A binding site built mostly from helices offers few free backbone groups to pair with, so a binder has to work chiefly through side chains, burying nonpolar surface without stranding charges away from water. Here that problem is posed by a phosphoserine phosphatase RsbU N-terminal domain-containing protein from Nocardioides, and the binder is a nanobody.

Target sequence: MAGDVTDPLERFRLDYAPLLLRHLARRDESGLQAAYQLGRRAMQESVGLLDVVRVHNDLFLEVLATVRHLDEVLDLTETASTLLIDLVASFEVAQRGFMDARRGAQPE

Starting nanobody: QVQLQESGGGLVQPGSSLRLSCAASGFNLILFGMHWVRQAPGKGPEWVSSIDSFGGITNYATSVKGRFSISRDNPSKTLYLQMNSLRPEDSAVYYCAARAPDPPPDFSLDFEYRGQGTQVTVSS

Backbone model:
């Protein structure tokens, strides 16, 4: 039975938060594929690109609120950006596929 | 250098309450799920409680559920364990520990960081 149904945006937040935090803590590429797949799931569940970016920003700002040194801020920001890029890449791939299909259907 | 420092332990009577604190330094606490683990004399370590990085998800061992409450204050880099209705079987050294978050509850005792512990003794 479906005692676990939640809003797709809230489900995205619950799944993305640990991924972002692990990526920031470990600073490796192991989470990038997961971020891409999570973006695809969010899109399939009709969560918009702006909503996923807002979730990323909200979570990252909570992290930055605990940081005291500029070098740490710069490092965390660069690391978070790599995950954000892969998160949103699924939306770009879908949009490009749509635009390519339209171009292929039109006369030269 | 990473440090986790527990405090707040002591000798109390059954039925009493204690609040343990764990202060973190040298790392960003919010990046980690936080845990309390306890070890009684002559026994192996026992996982007690966990709280996710943002404080929204808490879990408890069945032996303490309803009596213990875990919380965290990320700006002050501090983890807490409120222990109510203490029993003699709660007597142990209590450790705080940190691990990068995992989605499901995690009973593993593998932690990236662990403190030195604080003694709690419940005896009449």
């Amino acid at each position: 039975m479906a005692g676990d149904v939640t809003d797709p945006l809230e489900r995205f937040r619950l799944d993305y938060a640990p991924l972002l935090l692990r990526h920031l803590a470990r600073r490796d590429e192991s989470g990038l594929q997961a971020a891409y797949q999570l973006g695809r799931r969010a899109m399939q569940e009709s969560v918009g690109l702006l909503d996923v970016v807002r979730v990323h920003n909200d979570l990252f700002l909570e992290v930055l609120a605990t940081v005291r040194h500029l070098d740490e801020v710069l490092d965390l920001t660069e690391t978070a950006s790599t995950l954000l890029i892969d998160l949103v890449a699924s939306f770009e791939v879908a949009q490009r596929g749509f635009m390519d299909a339209r171009r292929g259907a039109q006369p030269e | 250098q990473v440090q986790l420092q527990e405090s707040g332990g002591g000798l109390v009577q059954p039925g009493s309450s204690l609040r343990l604190s764990c202060a973190a330094s040298g790392f960003n606490l919010i990046l980690f799920g936080m845990h309390w683990v306890r070890q009684a004399p002559g026994k192996g370590p026992e996982w007690v409680s966990s709280i996710d990085s943002f404080g929204g998800i808490t879990n408890y061992a069945t032996s303490v559920k309803g009596r213990f409450s875990i919380s965290r204050d990320n700006p002050s880099k501090t983890l807490y364990l409120q222990m109510n209705s203490l029993r003699p079987e709660d007597s142990a050294v209590y450790y705080c520990a940190a691990r990068a978050p995992d989605p499901p509850p995690d009973f593993s005792l593998d932690f990236e960081y662990r403190g030195q512990g604080t003694q709690v003794t419940v005896s009449s």

Numbering runs sequentially along each chain and follows no antibody scheme. All structures and binding effects here are computed, and would take experiments to confirm. Each variant is compared with the parent sequence, meaning the best design up to that point.

The first variant, P101F/P103E, replaces two CDR3 prolines with an aromatic residue and an acid. The starting nanobody cannot be placed reliably on the target, so none of its residues has contacts we can trust. Against the parent sequence, predicted binding is weaker, and the pair is dropped. The placement stays uncertain; losing two prolines may loosen the loop, but neither edit can be blamed alone.

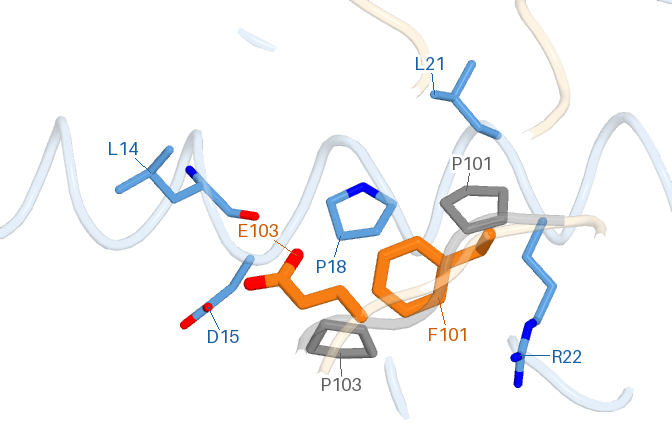
P101F/P103E near target Pro18, Leu21 and Arg22, with old side chains in gray, new ones in orange and target residues in blue. Dashes in these pictures mark polar contacts in a single prediction; a bond that most other predictions lack is treated as absent in the text.

N28R exchanges a small neutral amide in CDR1 for a long cation. Per the model, it probably impairs recognition of the target. No dependable pose emerges, so a poor fit of length or charge is only a guess.

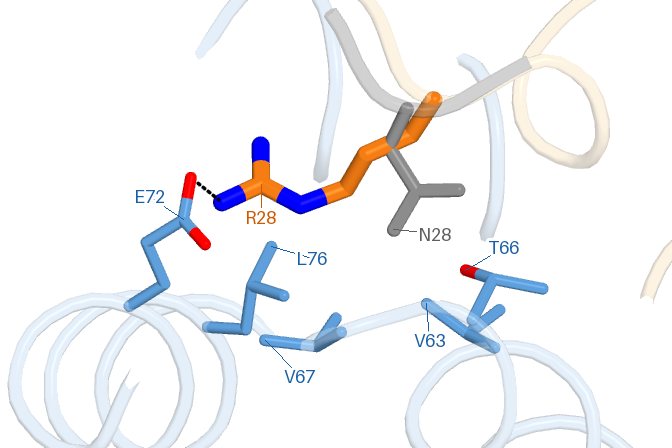
N28R with target Val63, Thr66, Val67, Glu72 and Leu76.

E112P puts proline in place of an acid near the end of CDR3. Its computed effect is to weaken binding. The edit both removes a charge and restricts the backbone, and without a settled complex we cannot separate the two.

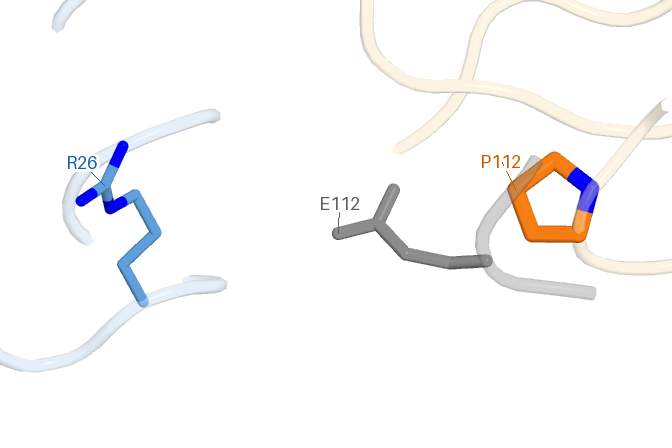
E112P beside target Arg26.

L31I moves the branch point of a nonpolar CDR1 side chain toward the backbone. Compared with the parent sequence, it is predicted to bind more weakly. The docking remains unresolved, but since these residues are isomers, shape or backbone preference is the likely difference.

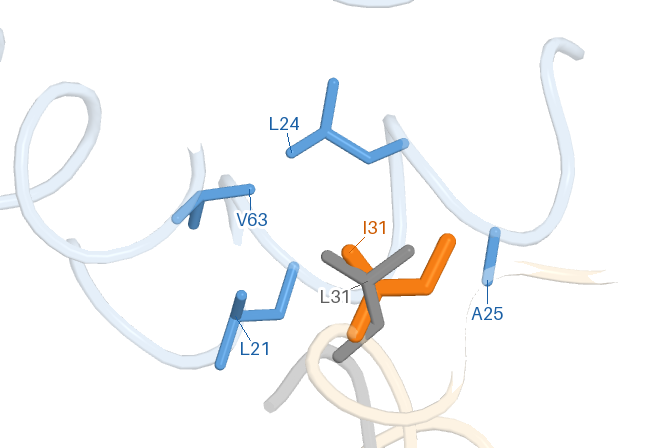
L31I with target Leu21, Leu24, Ala25 and Val63.

N28R/D52G revisits the CDR1 arginine while stripping an acidic side chain from CDR2. The model suggests that recognition suffers. There is again no trustworthy interface, and we learn only that adding the glycine does not rescue the arginine.

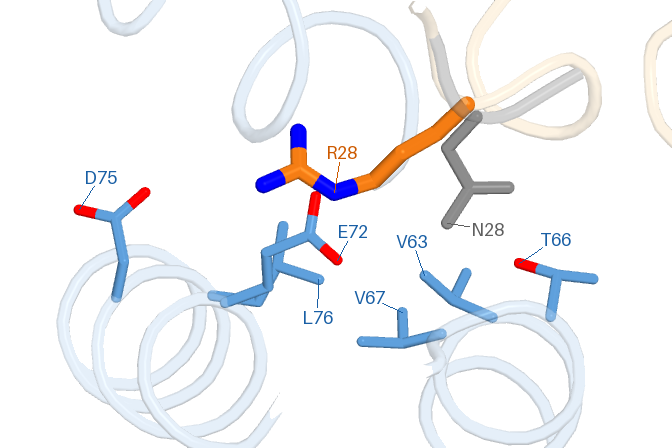
The N28R edit of this pair, with target residues including Val67, Glu72, Asp75 and Leu76.

A100W/E112Y installs two aromatic rings in CDR3, replacing a methyl group and an acidic side chain. What the pair does to modelled binding is weaken it. Added bulk or lost charge could be responsible, and the geometry is too uncertain to choose.

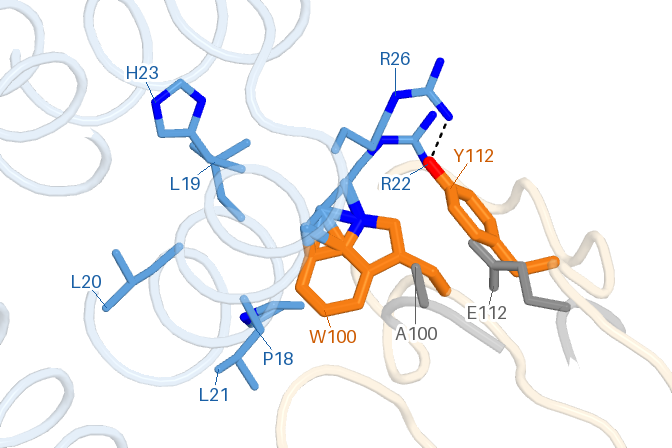
A100W/E112Y with target residues including Pro18, Arg22, His23 and Arg26.

P103E now appears alone, with the nanobody's Pro101 left in place. Set against the parent sequence, the prediction is weaker binding. No firm contacts explain it, though the loop may miss the stiffness of proline or tolerate an acid poorly here.

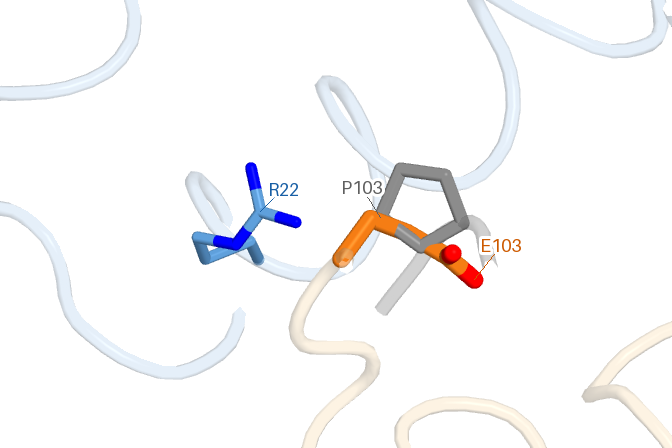
P103E near target Arg22.

P101Y/D102H replaces a neighboring proline and aspartate in CDR3 with polar aromatic residues. By the model's estimate, this probably impairs recognition. The pose is still unreliable, and because both substitutions of Pro101 come with a second edit, its own contribution is not isolated.

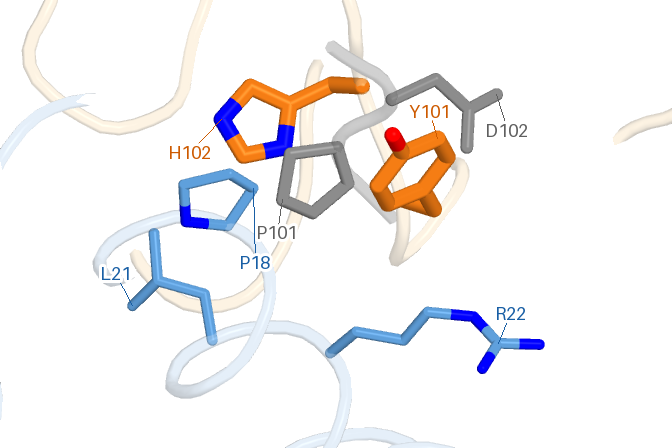
P101Y/D102H with target Pro18, Leu21 and Arg22.

D52S trades the CDR2 carboxylate for a small hydroxyl. The expected effect is to weaken binding. With no credible interface to inspect, the cause stays open.

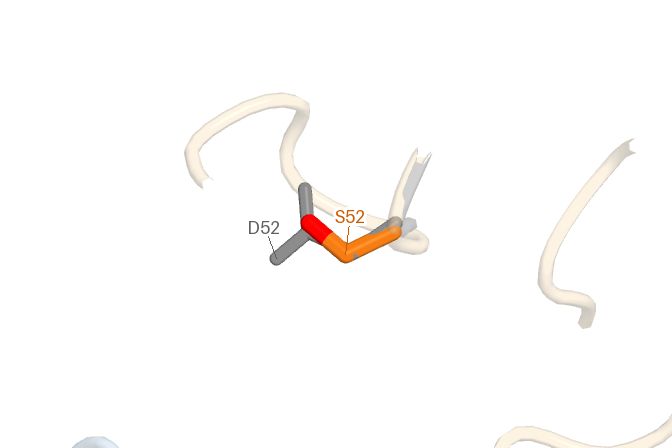
D52S, with no target residue close enough to draw.

F54N turns a CDR2 phenyl ring into a polar amide. Relative to the parent sequence, computed binding is weaker. Loss of buriable nonpolar surface is a plausible reason, although the complex is too poorly defined to show it.

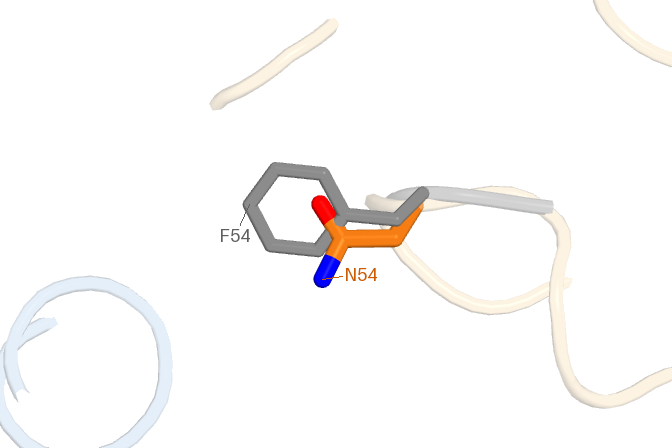
F54N, with the old binder laid onto the new pose and no target residue within drawing distance.

F54V keeps that position nonpolar but makes it smaller and branched. According to the model, recognition is probably impaired. The placement is again doubtful, but the two substitutions together suggest that the ring's size or flatness matters as well as its hydrophobicity.

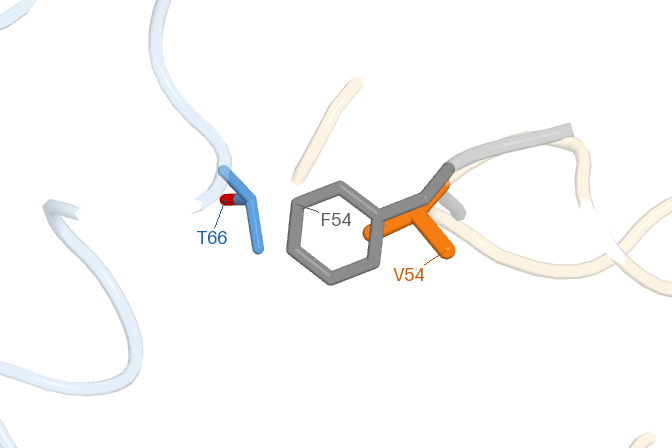
F54V near target Thr66, with the old binder laid onto the new pose.

L31F/F54Y enlarges the CDR1 leucine and adds a hydroxyl to the CDR2 ring. Together they are predicted to weaken binding. Either crowding or the cost of burying a hydroxyl could do this, and there is no secure pose to tell them apart.

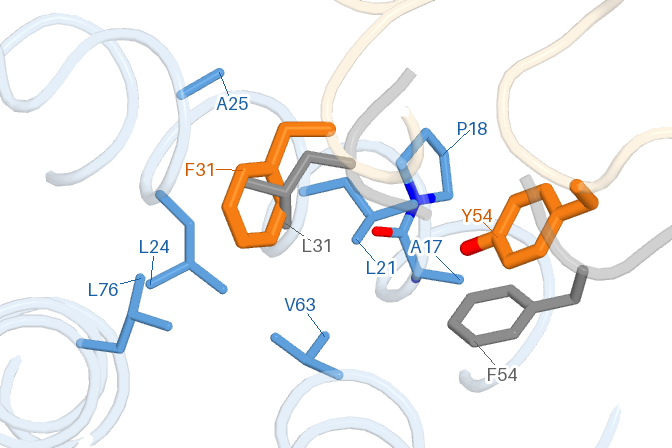
L31F/F54Y with target residues including Leu21, Leu24, Ala25 and Val63.

I30D swaps a nonpolar CDR1 side chain for a short acid. It comes out weaker than the parent sequence in the calculation, so the starting nanobody remains the parent. Contacts cannot be assigned, but a carboxylate would be costly if this position has to shed water.

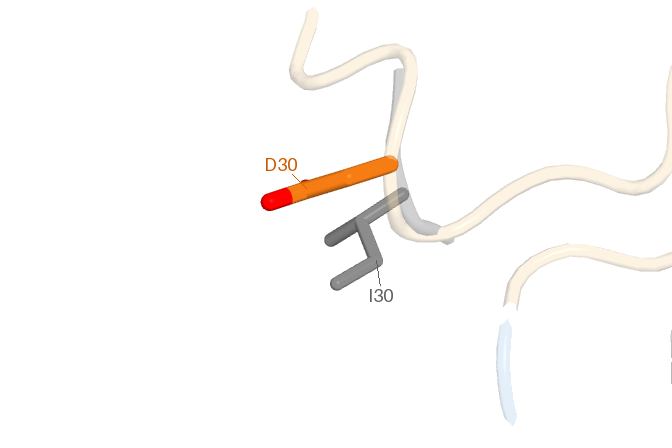
I30D, with the old binder laid onto the new pose and no target residue near enough to show.

N28H replaces the CDR1 asparagine, whose partners are unknown, with an imidazole ring. Per the model, it probably enhances recognition, and it is carried forward. The nanobody now takes a defined position, with His28 lying against target Val67, in a loop, and the helical residues Glu72 and Leu76. A mostly neutral ring may cover the valine and leucine better than asparagine does. Arginine fared poorly despite the nearby glutamate, which suggests that this patch rewards packing more than charge pairing.

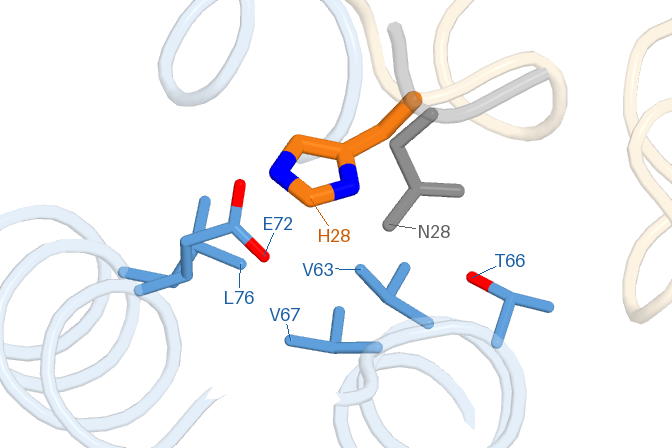
N28H with target Val63, Thr66, Val67, Glu72 and Leu76.

H28L/E112D makes that histidine, which touches target Val67, Glu72 and Leu76, aliphatic, and shortens a CDR3 glutamate that only grazes target Arg26. What the pair does to predicted binding is strengthen it greatly, and both edits enter the parent sequence. Leu28 keeps the contacts with Val67 and Leu76 and gives up Glu72, while Asp112 forms a salt bridge with Arg26. Leucine probably matches the nonpolar patch better, and the shorter acid may present its carboxylate at a better distance. The gain cannot be apportioned between them.

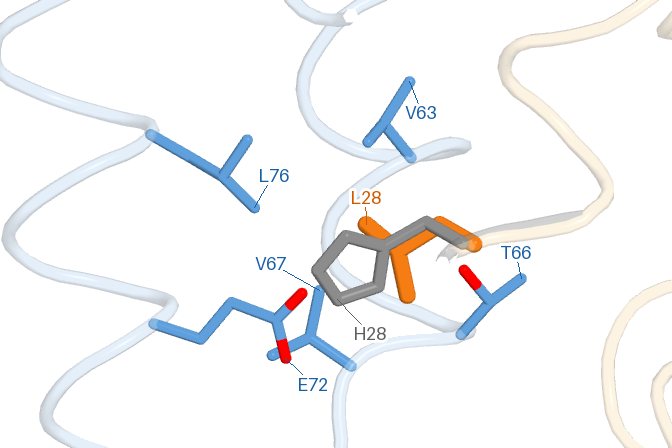
The H28L edit of this pair, with target Val63, Thr66, Val67, Glu72 and Leu76.

D102G removes a CDR3 aspartate that makes a salt bridge with target Arg22. Against the parent sequence, modelled binding is stronger, and the glycine is kept. Gly102 hardly reaches Arg22, but the nanobody's neighboring Pro101 now rests against that arginine. An exposed ion pair may scarcely repay the cost of displacing water, and glycine's flexibility plausibly lets the loop settle into more useful packing.

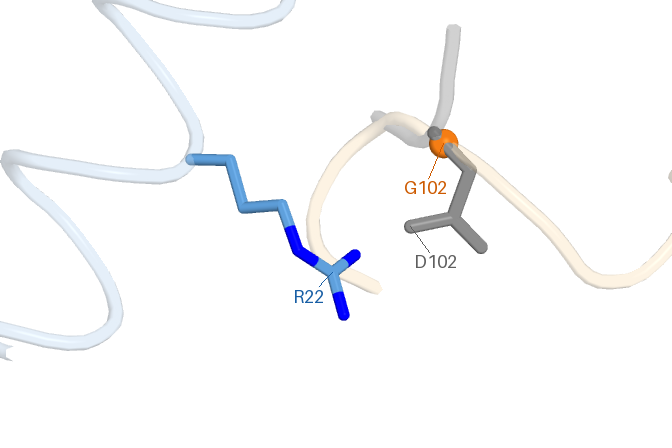
D102G beside target Arg22.

P104E puts an acid in place of a CDR3 proline that has no persistent contact with the target. The model indicates that recognition probably improves, and the edit is retained. Glu104 only brushes target Arg22, so direct contact explains little. Longer-range attraction to the arginine, or a freer loop backbone, may contribute.

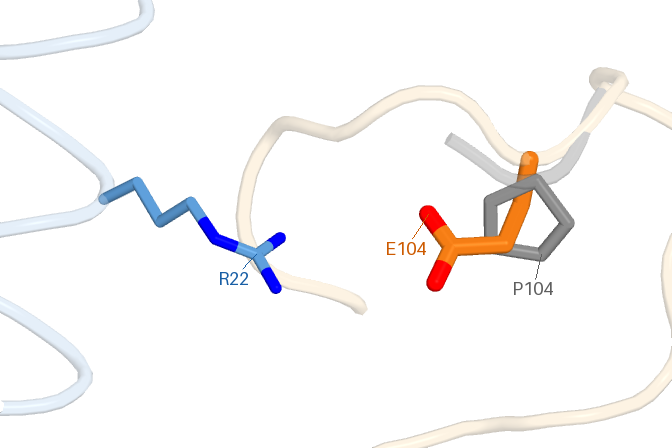
P104E near target Arg22.

G102E/E104V effectively moves that acid two places back along CDR3 and leaves a valine behind, changing two residues that each lightly touch target Arg22. The computed effect is to weaken binding, and neither edit is kept. Glu102 makes a salt bridge with target Arg26, but Val104 finds no lasting partner and the nanobody's Ala100 loses its packing against Arg22. The new ion pair may fail to compensate for a rearranged loop, though losing either the glycine or Glu104 could be the cause.

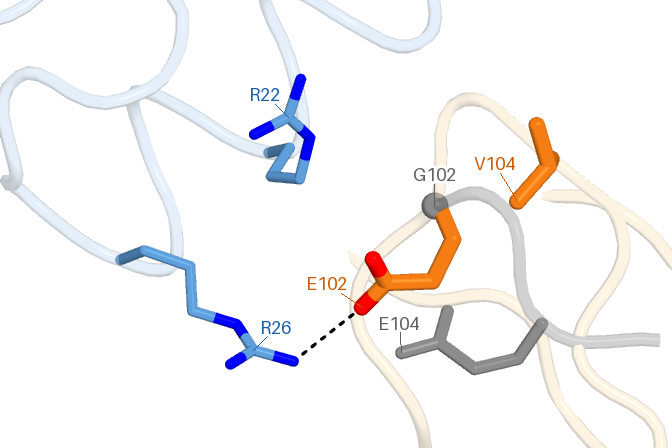
G102E/E104V with target Arg22 and Arg26.

The best design overall is therefore the parent sequence as it stands after P104E. It differs from the start by N28L/D102G/P104E/E112D, has a confidently modelled interface and is predicted to bind far better.

Final nanobody: QVQLQESGGGLVQPGSSLRLSCAASGFLLILFGMHWVRQAPGKGPEWVSSIDSFGGITNYATSVKGRFSISRDNPSKTLYLQMNSLRPEDSAVYYCAARAPGPEPDFSLDFDYRGQGTQVTVSS

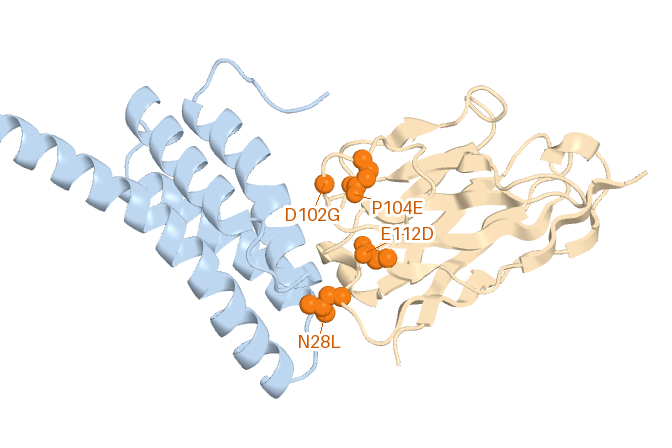
The whole final complex, with the target in pale blue, the nanobody in pale orange and side chains that differ from the start as orange spheres.

The predictions favor a binder that covers this target's nonpolar surface with well-fitted hydrophobic side chains. In CDR1, Leu28 meets target Val67 and Leu76, Ile30 meets Val63 and Thr66, Leu31 sits against Leu24, Ala25 and Val63, and Phe32 covers Ala25. From CDR2, Phe54 lies across target Leu21, Leu59 and Glu62. These contacts suggest why a charge at nanobody position 28 or 30, altered branching at 31 and a smaller residue at 54 are best avoided.

Around the target's arginines, the predictions favor compact CDR3 residues and selectively placed acids. Ala100 fits against target Arg22 and Arg26, while Pro101 contacts Pro18, Leu21 and Arg22 and hydrogen-bonds to Arg22 through its backbone. Asp112 supplies the salt bridge to Arg26, supported by a loop with glycine at 102, proline at 103 and glutamate at 104. Proline at 112 is disfavored, as are aromatic rings at 100, 101 and 112, although those appear only in paired edits. Both acids tried at 102 form salt bridges, yet both belong to designs predicted to bind more weakly than their glycine counterparts, so avoid gaining an ion pair at the expense of close packing on Arg22.